The target is urease subunit gamma from Yersinia frederiksenii: MQLTPREVEKLMIYTLSDVAFKRKARGLKLNYPEAVSIITVTAMEGARDGKSVEDVMKEASKVLTKDDVMDGVADLIPNVQVEAIFTDGSRLVTVHDPIK

The starting binder is an antibody Fv: VH: QVQLVESGGGVVRPGRSLRLSCAASGFTVSSYLMNWVRQAPGKGLEWVAYIAFDGDNKYYRDSVKGRFTISRDDSKNTLYLQMNSLRTEDTAVYYCARLGGDPDDLLSPPRGMDVWGLGTTVTVSS VL: DIVMTQSPLSLSVTPGEPASISCRSSQSLQGFQGDRYIDWYLQKPGHSPQLLIYLGSNRASGVPDRFSGSGSGTEYTLKISRVEAEDVGVYYCMQILLKPRTFGQGTKLEIK

Co-folded model of the target and the binder:
Amino acid sequence: MQLTPREVEKLMIYTLSDVAFKRKARGLKLNYPEAVSIITVTAMEGARDGKSVEDVMKEASKVLTKDDVMDGVADLIPNVQVEAIFTDGSRLVTVHDPIK
Amino acid sequence: QVQLVESGGGVVRPGRSLRLSCAASGFTVSSYLMNWVRQAPGKGLEWVAYIAFDGDNKYYRDSVKGRFTISRDDSKNTLYLQMNSLRTEDTAVYYCARLGGDPDDLLSPPRGMDVWGLGTTVTVSS
Amino acid sequence: DIVMTQSPLSLSVTPGEPASISCRSSQSLQGFQGDRYIDWYLQKPGHSPQLLIYLGSNRASGVPDRFSGSGSGTEYTLKISRVEAEDVGVYYCMQILLKPRTFGQGTKLEIK
């Protein structure tokens, strides 16, 4: 099976987010890439579910709190930019200050 | 054999404080995410708070945030719930519960609350 | 908060007959790779809750194989293939996807 570099990147993000959700559910603190992956996938799945850009941004900013991440990780993520597929096309969504 | 035993419940007036204890045997509390769950008389279960195995990751339901503090003493293998500014709606049986999983496997999935205590009753009334 | 809605709230079953309890979530509890972030508990009369099913379909240790969990998305079901007298109590679903953890309101199972 041949995959484009973009398809490989999306597969890695989805796989990492699945691991990150399980670690979070066990009370493990997430590192930088794990936190980014959860925020990114929450936004991508919200768009595919037919939610508005505003609702996607709100939901992606609520999936993690500072208690879910290692010290300093929240400060390293002032925003997350996601190319998400909405019902009316692809858009670049920026989730500002996603870990409170 | 794994066990959790709660204590410290009682009858208090609104605005007072109580501290619940949950003594564990057969496992190390610092190896698991530990929970408090409560049940008002004749009502369903309500999750209250947890503390993760690192002791820093804590989370509270909104209705108790700022009033309740979850903690543990690893040397006594005991979980605590400090309940301040108690209200009549805090009246319930309080259970402690362990979230299952393999503490030695960082990739272990969460395996549900597999060990529960017997509960301790808190009554807040005028 | 994720709202968990159970149905029915009360169920009366003849011994040996099947029973089915549903739980609907206000948002999907399913991960991309099929994991289902929902657990099921039984509270027998006068007892603490006990774990039946974790992550949608995995039976906890010591739970008889007549109990099974299934579902996807926002719809989940606990089934008992043949109800026994010891199965009486209140059944709860609980989501573990987001904080705070939330329970359904409970389903009381009784024997006819």

The site is largely helical. It runs from target Tyr14 to Arg26, continues into the Gly27 to Lys29 loop, and takes in the acidic pair Asp67 and Asp68. In the starting model, heavy CDR-H3 gathers around target Arg26, CDR-H2 lies against the loop, and the light chain covers target Tyr14, Asp18, Phe21 and Lys22 while reaching to Asp68. Binder residues are labelled heavy or light and numbered sequentially along each chain. Each candidate is made from, and compared with, the best design so far, called the incumbent. All structures and binding effects described here are computed and would need to be confirmed by experiment.

The first candidate, light Gln33Arg/Leu97Val, is predicted to be deleterious. In the incumbent, light Gln33 rests against target Asp18, while light Leu97 contacts target Phe21 and makes a backbone hydrogen bond to Lys24. A shorter valine might cover the aromatic ring less well, but the candidate has no reliable model in which to check this.

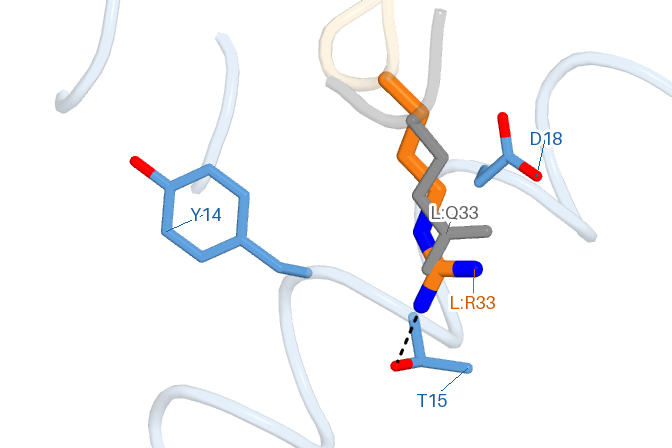
Light Gln33Arg, with the old side chain in gray, the new one in orange, and target Tyr14, Thr15 and Asp18 in blue. Here and below, any dashes link polar atoms that lie close in one sampled model; a bond that most other predictions lack is treated as absent in the text.

Light Ala60Tyr/Arg101Pro is predicted to be neutral and is not retained. Light Ala60 has no persistent target contact, whereas light Arg101 donates a hydrogen bond to the backbone of target Ala25. Proline cannot supply that bond, but the candidate's placement is too uncertain to show how the change is absorbed.

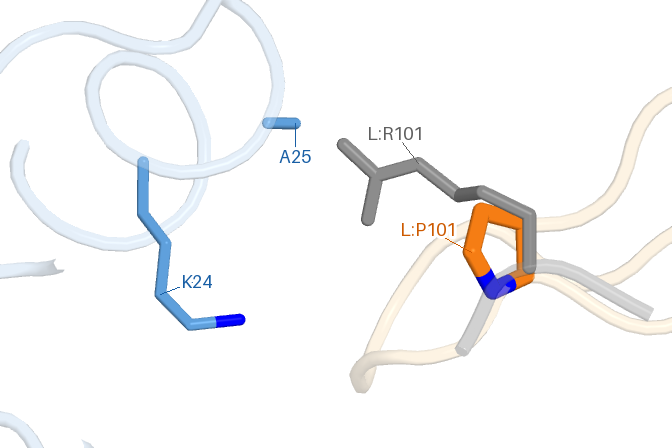
Light Arg101Pro beside target Lys24 and Ala25.

Heavy Pro110Leu with light Tyr37Phe comes out behind in the prediction. Heavy Pro110 sits against target Ala25 and Arg26, and light Tyr37 only grazes target Asp18, Phe21 and Lys22. Removing the proline ring may loosen CDR-H3, although the new complex is poorly defined and either substitution could be responsible.

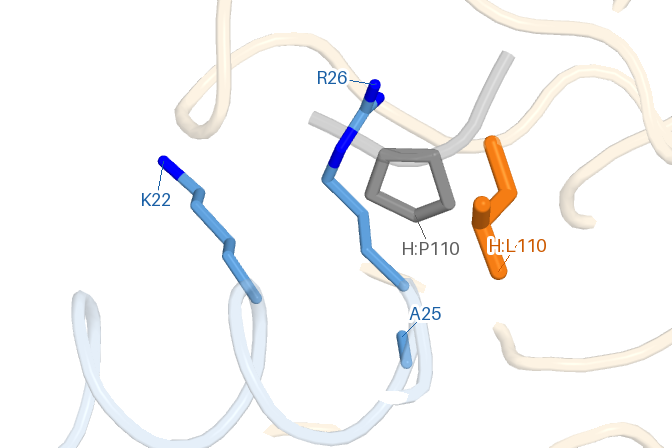
Heavy Pro110Leu with target Lys22, Ala25 and Arg26.

Combining heavy Phe53Tyr with light Gln33Leu/Asp35Tyr/Leu98Lys gives a predicted loss. The original residues contact target Leu28, Asp18, Lys22 and Val63, respectively. Leucine facing a carboxylate and lysine facing valine are plausible mismatches, but no dependable structure emerges to identify the cause.

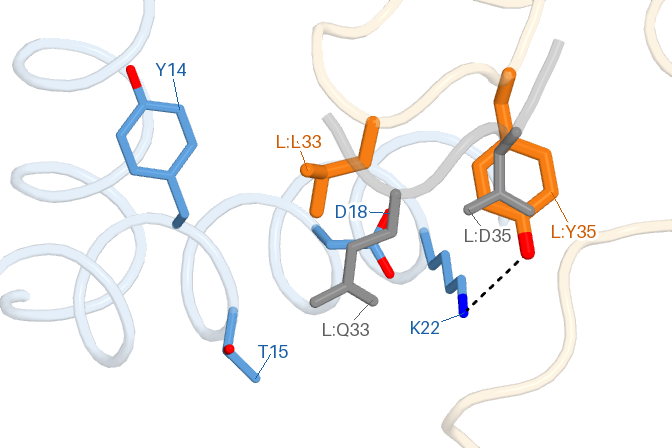
Light Asp35Tyr and Gln33Leu near target Tyr14, Thr15, Asp18 and Lys22.

With heavy Asp105Gln and light Asp35His, predicted affinity decreases. Heavy Asp105 bonds to target Arg26 through its backbone. Light Asp35 has mixed surroundings, forming a salt bridge with target Lys22 while lying near the like charge of Asp18. The replacements cannot be placed with confidence, so the loss remains unexplained.

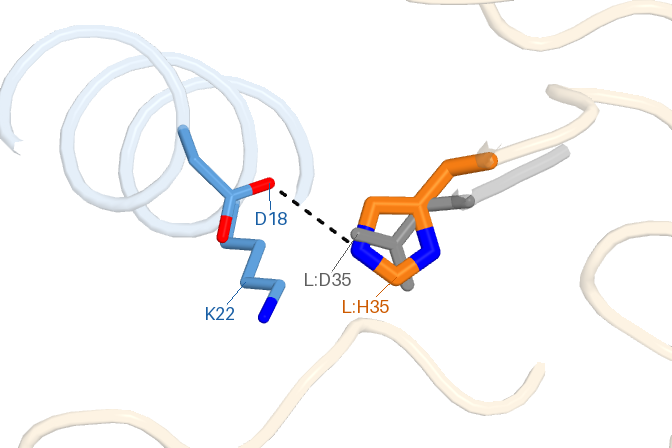
Light Asp35His alongside target Asp18 and Lys22.

Heavy Ala52Lys/Asn57Tyr/Lys58Trp/Leu106Asp comes out level in the prediction, and the incumbent stands. Heavy Lys52 keeps the contact with target Gly27 and adds a hydrogen bond to the Asp67 backbone. Heavy Tyr57 still meets target Lys29 but also reaches Asp67 and bonds to Asp71. Heavy Trp58 makes little contact, and the backbone bond from heavy position 106 moves from target Arg26 to Arg23. The added polar contacts may only repay the cost of stripping water from these groups.

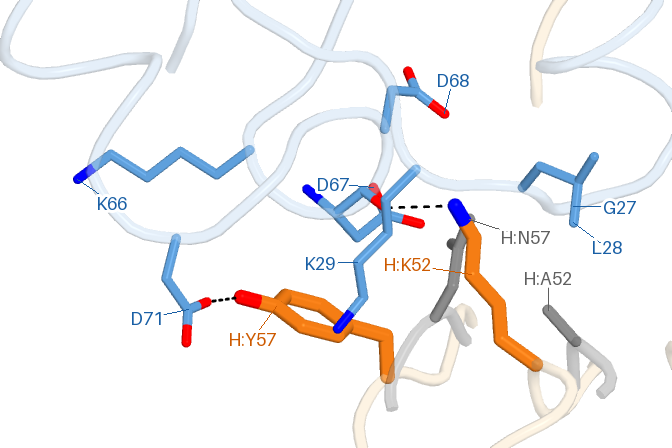
Heavy Asn57Tyr and Ala52Lys among target Gly27, Lys29, Asp67 and Asp71.

On its own, light Asp35Asn is predicted to be neutral and is set aside. The amide turns the repulsion from target Asp18 into a hydrogen bond but gives up the salt bridge to target Lys22. The two effects plausibly cancel.

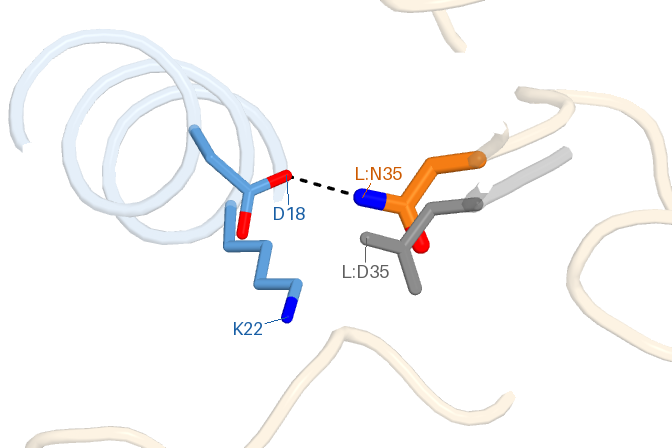
Light Asp35Asn with target Asp18 and Lys22.

Heavy Asp105Asn leaves predicted affinity about the same and is not adopted. The hydrogen bond to target Arg26 survives, as expected of a bond made by the main chain. Elsewhere, heavy Asp54 gains a salt bridge to target Lys29, and light Arg101 loses its bond to target Ala25.

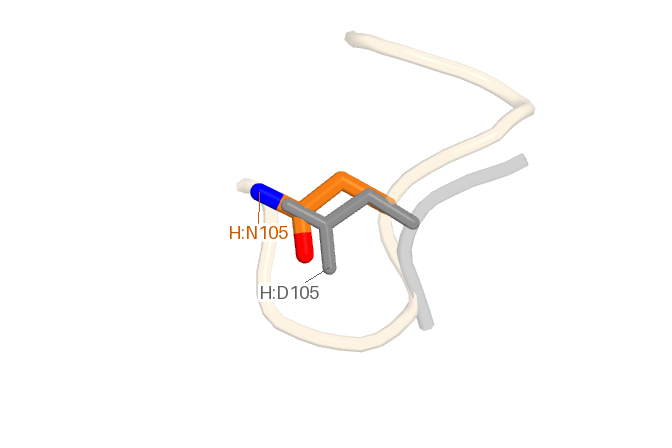
Heavy Asp105Asn, with no target residue near enough to be drawn.

Heavy Phe53Asn/Pro110Met is predicted to destabilize the complex. In the incumbent, the phenylalanine leans on target Leu28 and the proline on target Ala25 and Arg26. This is a second loss involving heavy Pro110, which suggests that its compact ring is useful, although the paired change and an unresolved binding geometry leave room for doubt.

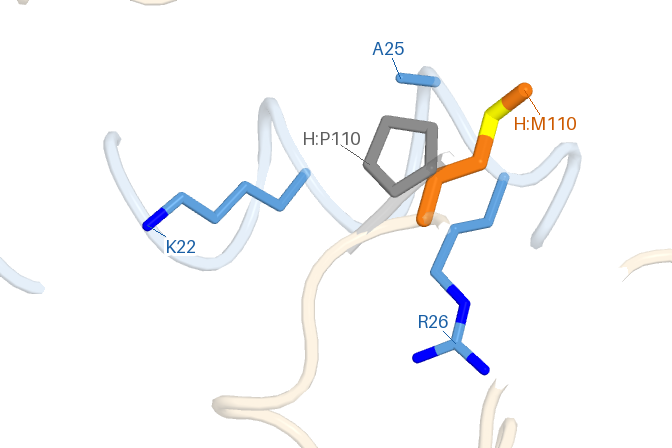
Heavy Pro110Met next to target Lys22, Ala25 and Arg26.

Heavy Leu106Glu with light Leu98His produces a large predicted gain and becomes the incumbent. Where heavy Leu106 made a backbone bond to target Arg26, the glutamate forms a salt bridge with target Arg23, complementing this basic end of the helix. Light position 98 leaves target Val63 and now just brushes Lys24, while heavy Tyr59 gains a hydrogen bond to target Asp67. The charge pair is an attractive explanation, but the gain belongs to the two substitutions together.

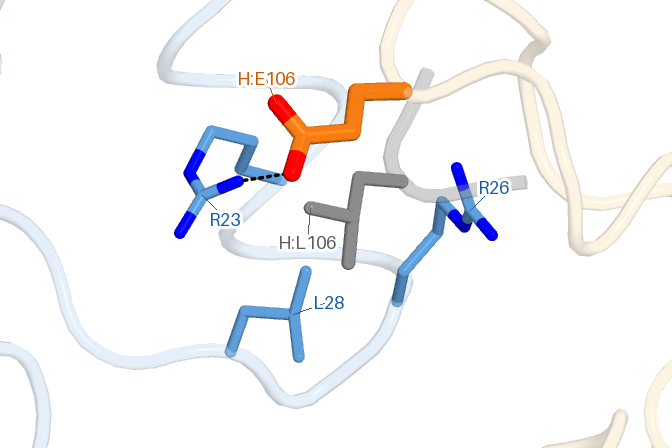
Heavy Leu106Glu with target Arg23, Arg26 and Leu28.

Light Gly31His is predicted to be beneficial and is carried forward. Glycine, lacking a side chain, scarcely reaches target Phe21. Histidine hydrogen-bonds to target Ser17 and lies against Ser17, Phe21 and Val41. Its ring, both polar and aromatic, seems suited to a surface that offers a hydroxyl beside nonpolar groups. This apparently outweighs the contacts lost by light Phe32 and heavy Asn57.

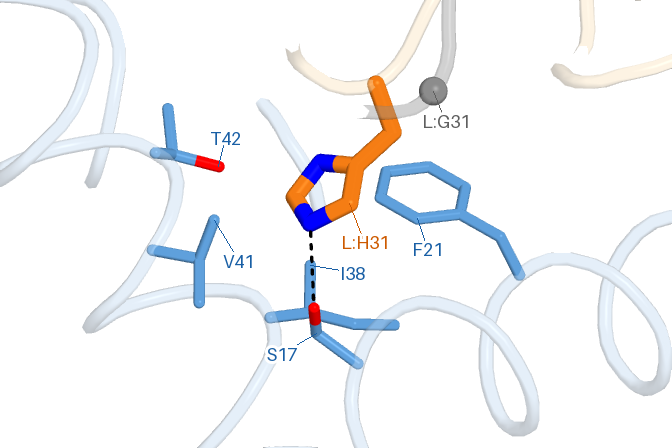
Light Gly31His near target Ser17, Phe21 and Val41.

For heavy Ser31Asp/Asp105Asn the prediction is essentially unchanged, so neither substitution is kept. Heavy position 31 does not steadily engage the target in either form. Heavy positions 105 and 108 both lose their backbone bonds to target Arg26, while heavy Asn57 regains target Lys29. The network around that arginine appears to tolerate some rearrangement.

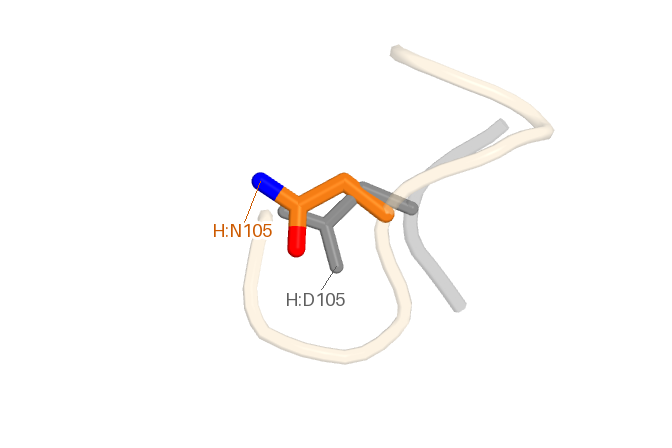
Heavy Asp105Asn, shown without target residues because none lies close enough.

The double reversion light His31Gly/His98Leu falls far behind in the prediction. Light position 31 loses its contacts with target Ser17, Phe21 and Val41, light Leu98 returns to target Val63, and the bond from heavy Tyr59 to target Asp67 disappears. Heavy Glu106 is still present, so it cannot sustain the incumbent's predicted advantage alone.

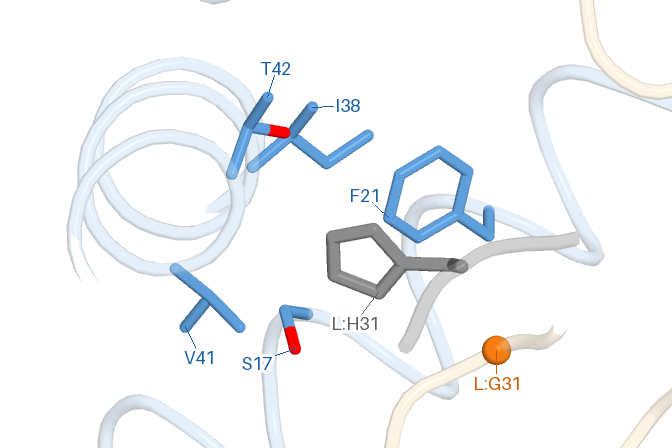
Light His31Gly with target Ser17, Phe21 and Val41.

Heavy Tyr59Arg is predicted to be strongly deleterious. The tyrosine both rests on target Asp67 and hydrogen-bonds to it. Arginine might seem a natural partner for aspartate, but in the model it bonds to that residue's backbone and brings its charge close to target Lys29. Backbone bonds from CDR-H3 to target Lys22 and Arg26 are also lost. An uncharged donor probably suits this mixed patch better.

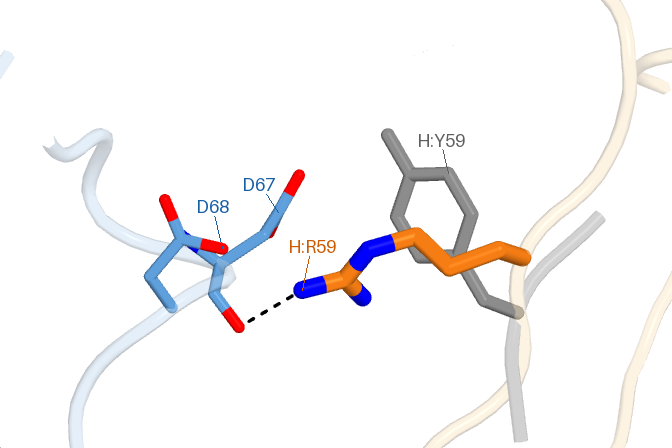
Heavy Tyr59Arg beside target Asp67 and Asp68.

Heavy Phe53Ser with light Gln33Ser/Arg36Met/Ile38Leu is predicted to stabilize the complex, and all four substitutions enter the incumbent. Light Gln33 has no stable contact by this stage, whereas the shorter serine hydrogen-bonds to target Asp18. Heavy position 53 releases target Leu28, which heavy Asp54 takes up. Light positions 36 and 38 stay out of steady contact, so any effect they have is presumably indirect. The individual contributions cannot be separated.

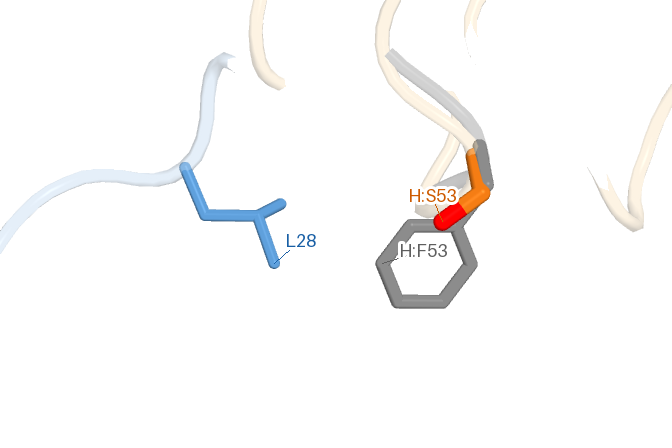
Heavy Phe53Ser and target Leu28.

With heavy Asn57Leu/Asp105Glu and light His31Asn/Arg101Ser, predicted affinity decreases sharply. Light Asn31 bonds to target Asp18 but lacks the histidine's contacts with target Ser17 and Phe21. Light Ser101 no longer reaches the backbone of target Lys24 and Ala25. Heavy position 57 shifts from target Lys29 to Gly27 and Asp67, and heavy Glu105 only skims target Arg26. Several weakened contacts may therefore add up.

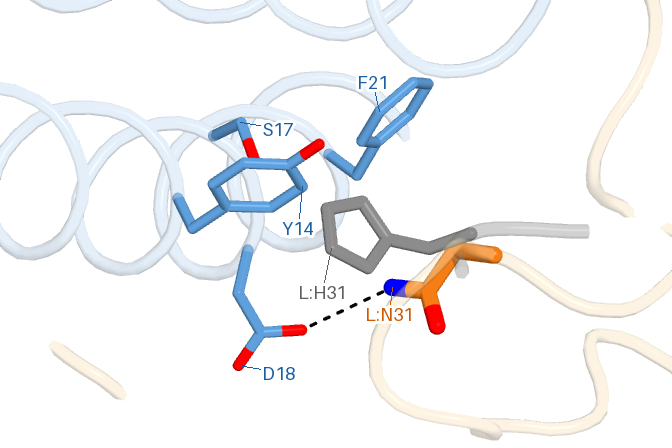
Light His31Asn among target Tyr14, Ser17, Asp18 and Phe21.

Heavy Glu106Val with light His31Gly/Ser33Leu/Tyr37Phe incurs a large predicted loss. Light Gly31 leaves the histidine's place on the helix empty, and light Leu33 touches target Asp18 without the serine's hydrogen bond. Light Phe37 keeps its contacts with target Phe21 and Ala25 and adds Lys22. Heavy Glu106, only marginally in contact in this incumbent, gives way to a valine whose backbone bonds to target Arg26. Light positions 31 and 33 thus seem the likelier sources of the loss.

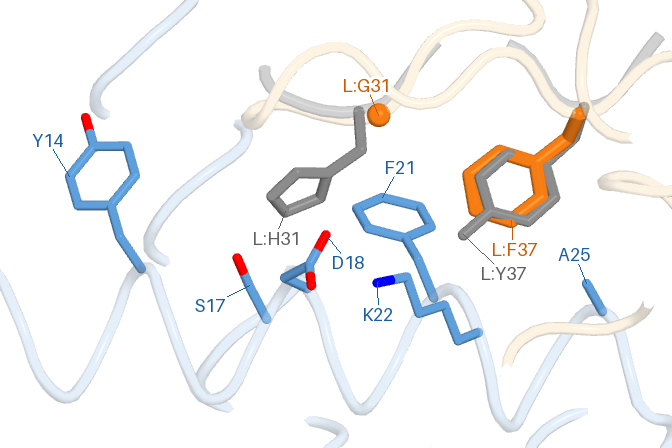
Light Tyr37Phe and His31Gly with target Ser17, Asp18, Phe21, Lys22 and Ala25.

Heavy Pro110Glu alone is predicted to be deleterious. Proline's close fit against target Ala25 and Arg26 shrinks to a glancing contact with Ala25, and neighbouring heavy Pro109 loses target Lys22. Glutamate forms no salt bridge despite the nearby basic residues. Shape and rigidity appear to matter more here than charge, consistent with the leucine and methionine candidates.

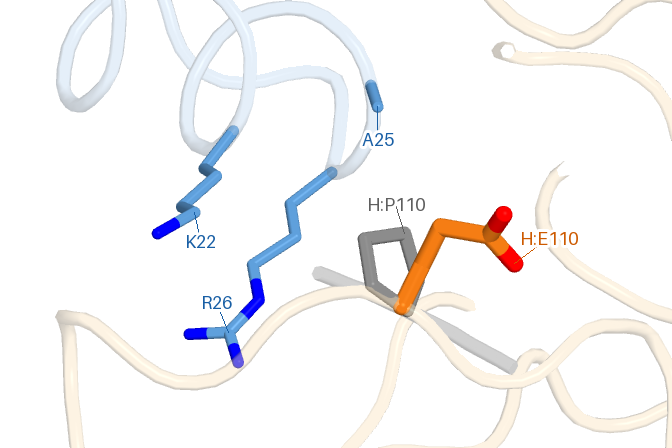
Heavy Pro110Glu near target Lys22, Ala25 and Arg26.

The best design overall carries heavy Phe53Ser/Leu106Glu and light Gly31His/Gln33Ser/Arg36Met/Ile38Leu/Leu98His. It comes out far ahead of the starting Fv in the prediction, and its interface is modelled with confidence.

Its sequence is: VH: QVQLVESGGGVVRPGRSLRLSCAASGFTVSSYLMNWVRQAPGKGLEWVAYIASDGDNKYYRDSVKGRFTISRDDSKNTLYLQMNSLRTEDTAVYYCARLGGDPDDELSPPRGMDVWGLGTTVTVSS VL: DIVMTQSPLSLSVTPGEPASISCRSSQSLQHFSGDMYLDWYLQKPGHSPQLLIYLGSNRASGVPDRFSGSGSGTEYTLKISRVEAEDVGVYYCMQILHKPRTFGQGTKLEIK

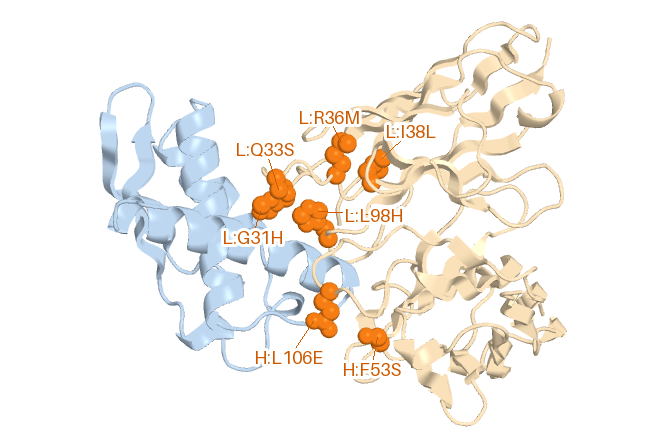
The whole final complex, with the target in pale blue, the binder in pale orange, and side chains that differ from the start as orange spheres.

Against this target, the predictions most clearly favor three residues, each tested by a single substitution. These are a polar aromatic histidine at light 31 against target Ser17 and Phe21, an uncharged, hydrogen-bonding tyrosine at heavy 59 against target Asp67, and a rigid proline at heavy 110 against target Ala25 and Arg26. Around them, the modelled interface uses CDR-H3 backbone bonds to target Lys22 and Arg26, nonpolar contact from light Tyr37 and Leu97 to target Phe21, and a salt bridge from light Lys99 to target Asp68.

The predictions also favor heavy Glu106 together with light His98, although the salt bridge to target Arg23 does not persist in the final model. A small hydrogen-bond donor at light 33, facing target Asp18, likewise has support only as part of a group. Exchanging aspartate for asparagine at light 35 or heavy 105 makes little predicted difference. On the same computed evidence, the changes to avoid are removing the ring at light 31, placing a positive charge at heavy 59 near target Lys29, and replacing heavy Pro110 with a longer, flexible side chain.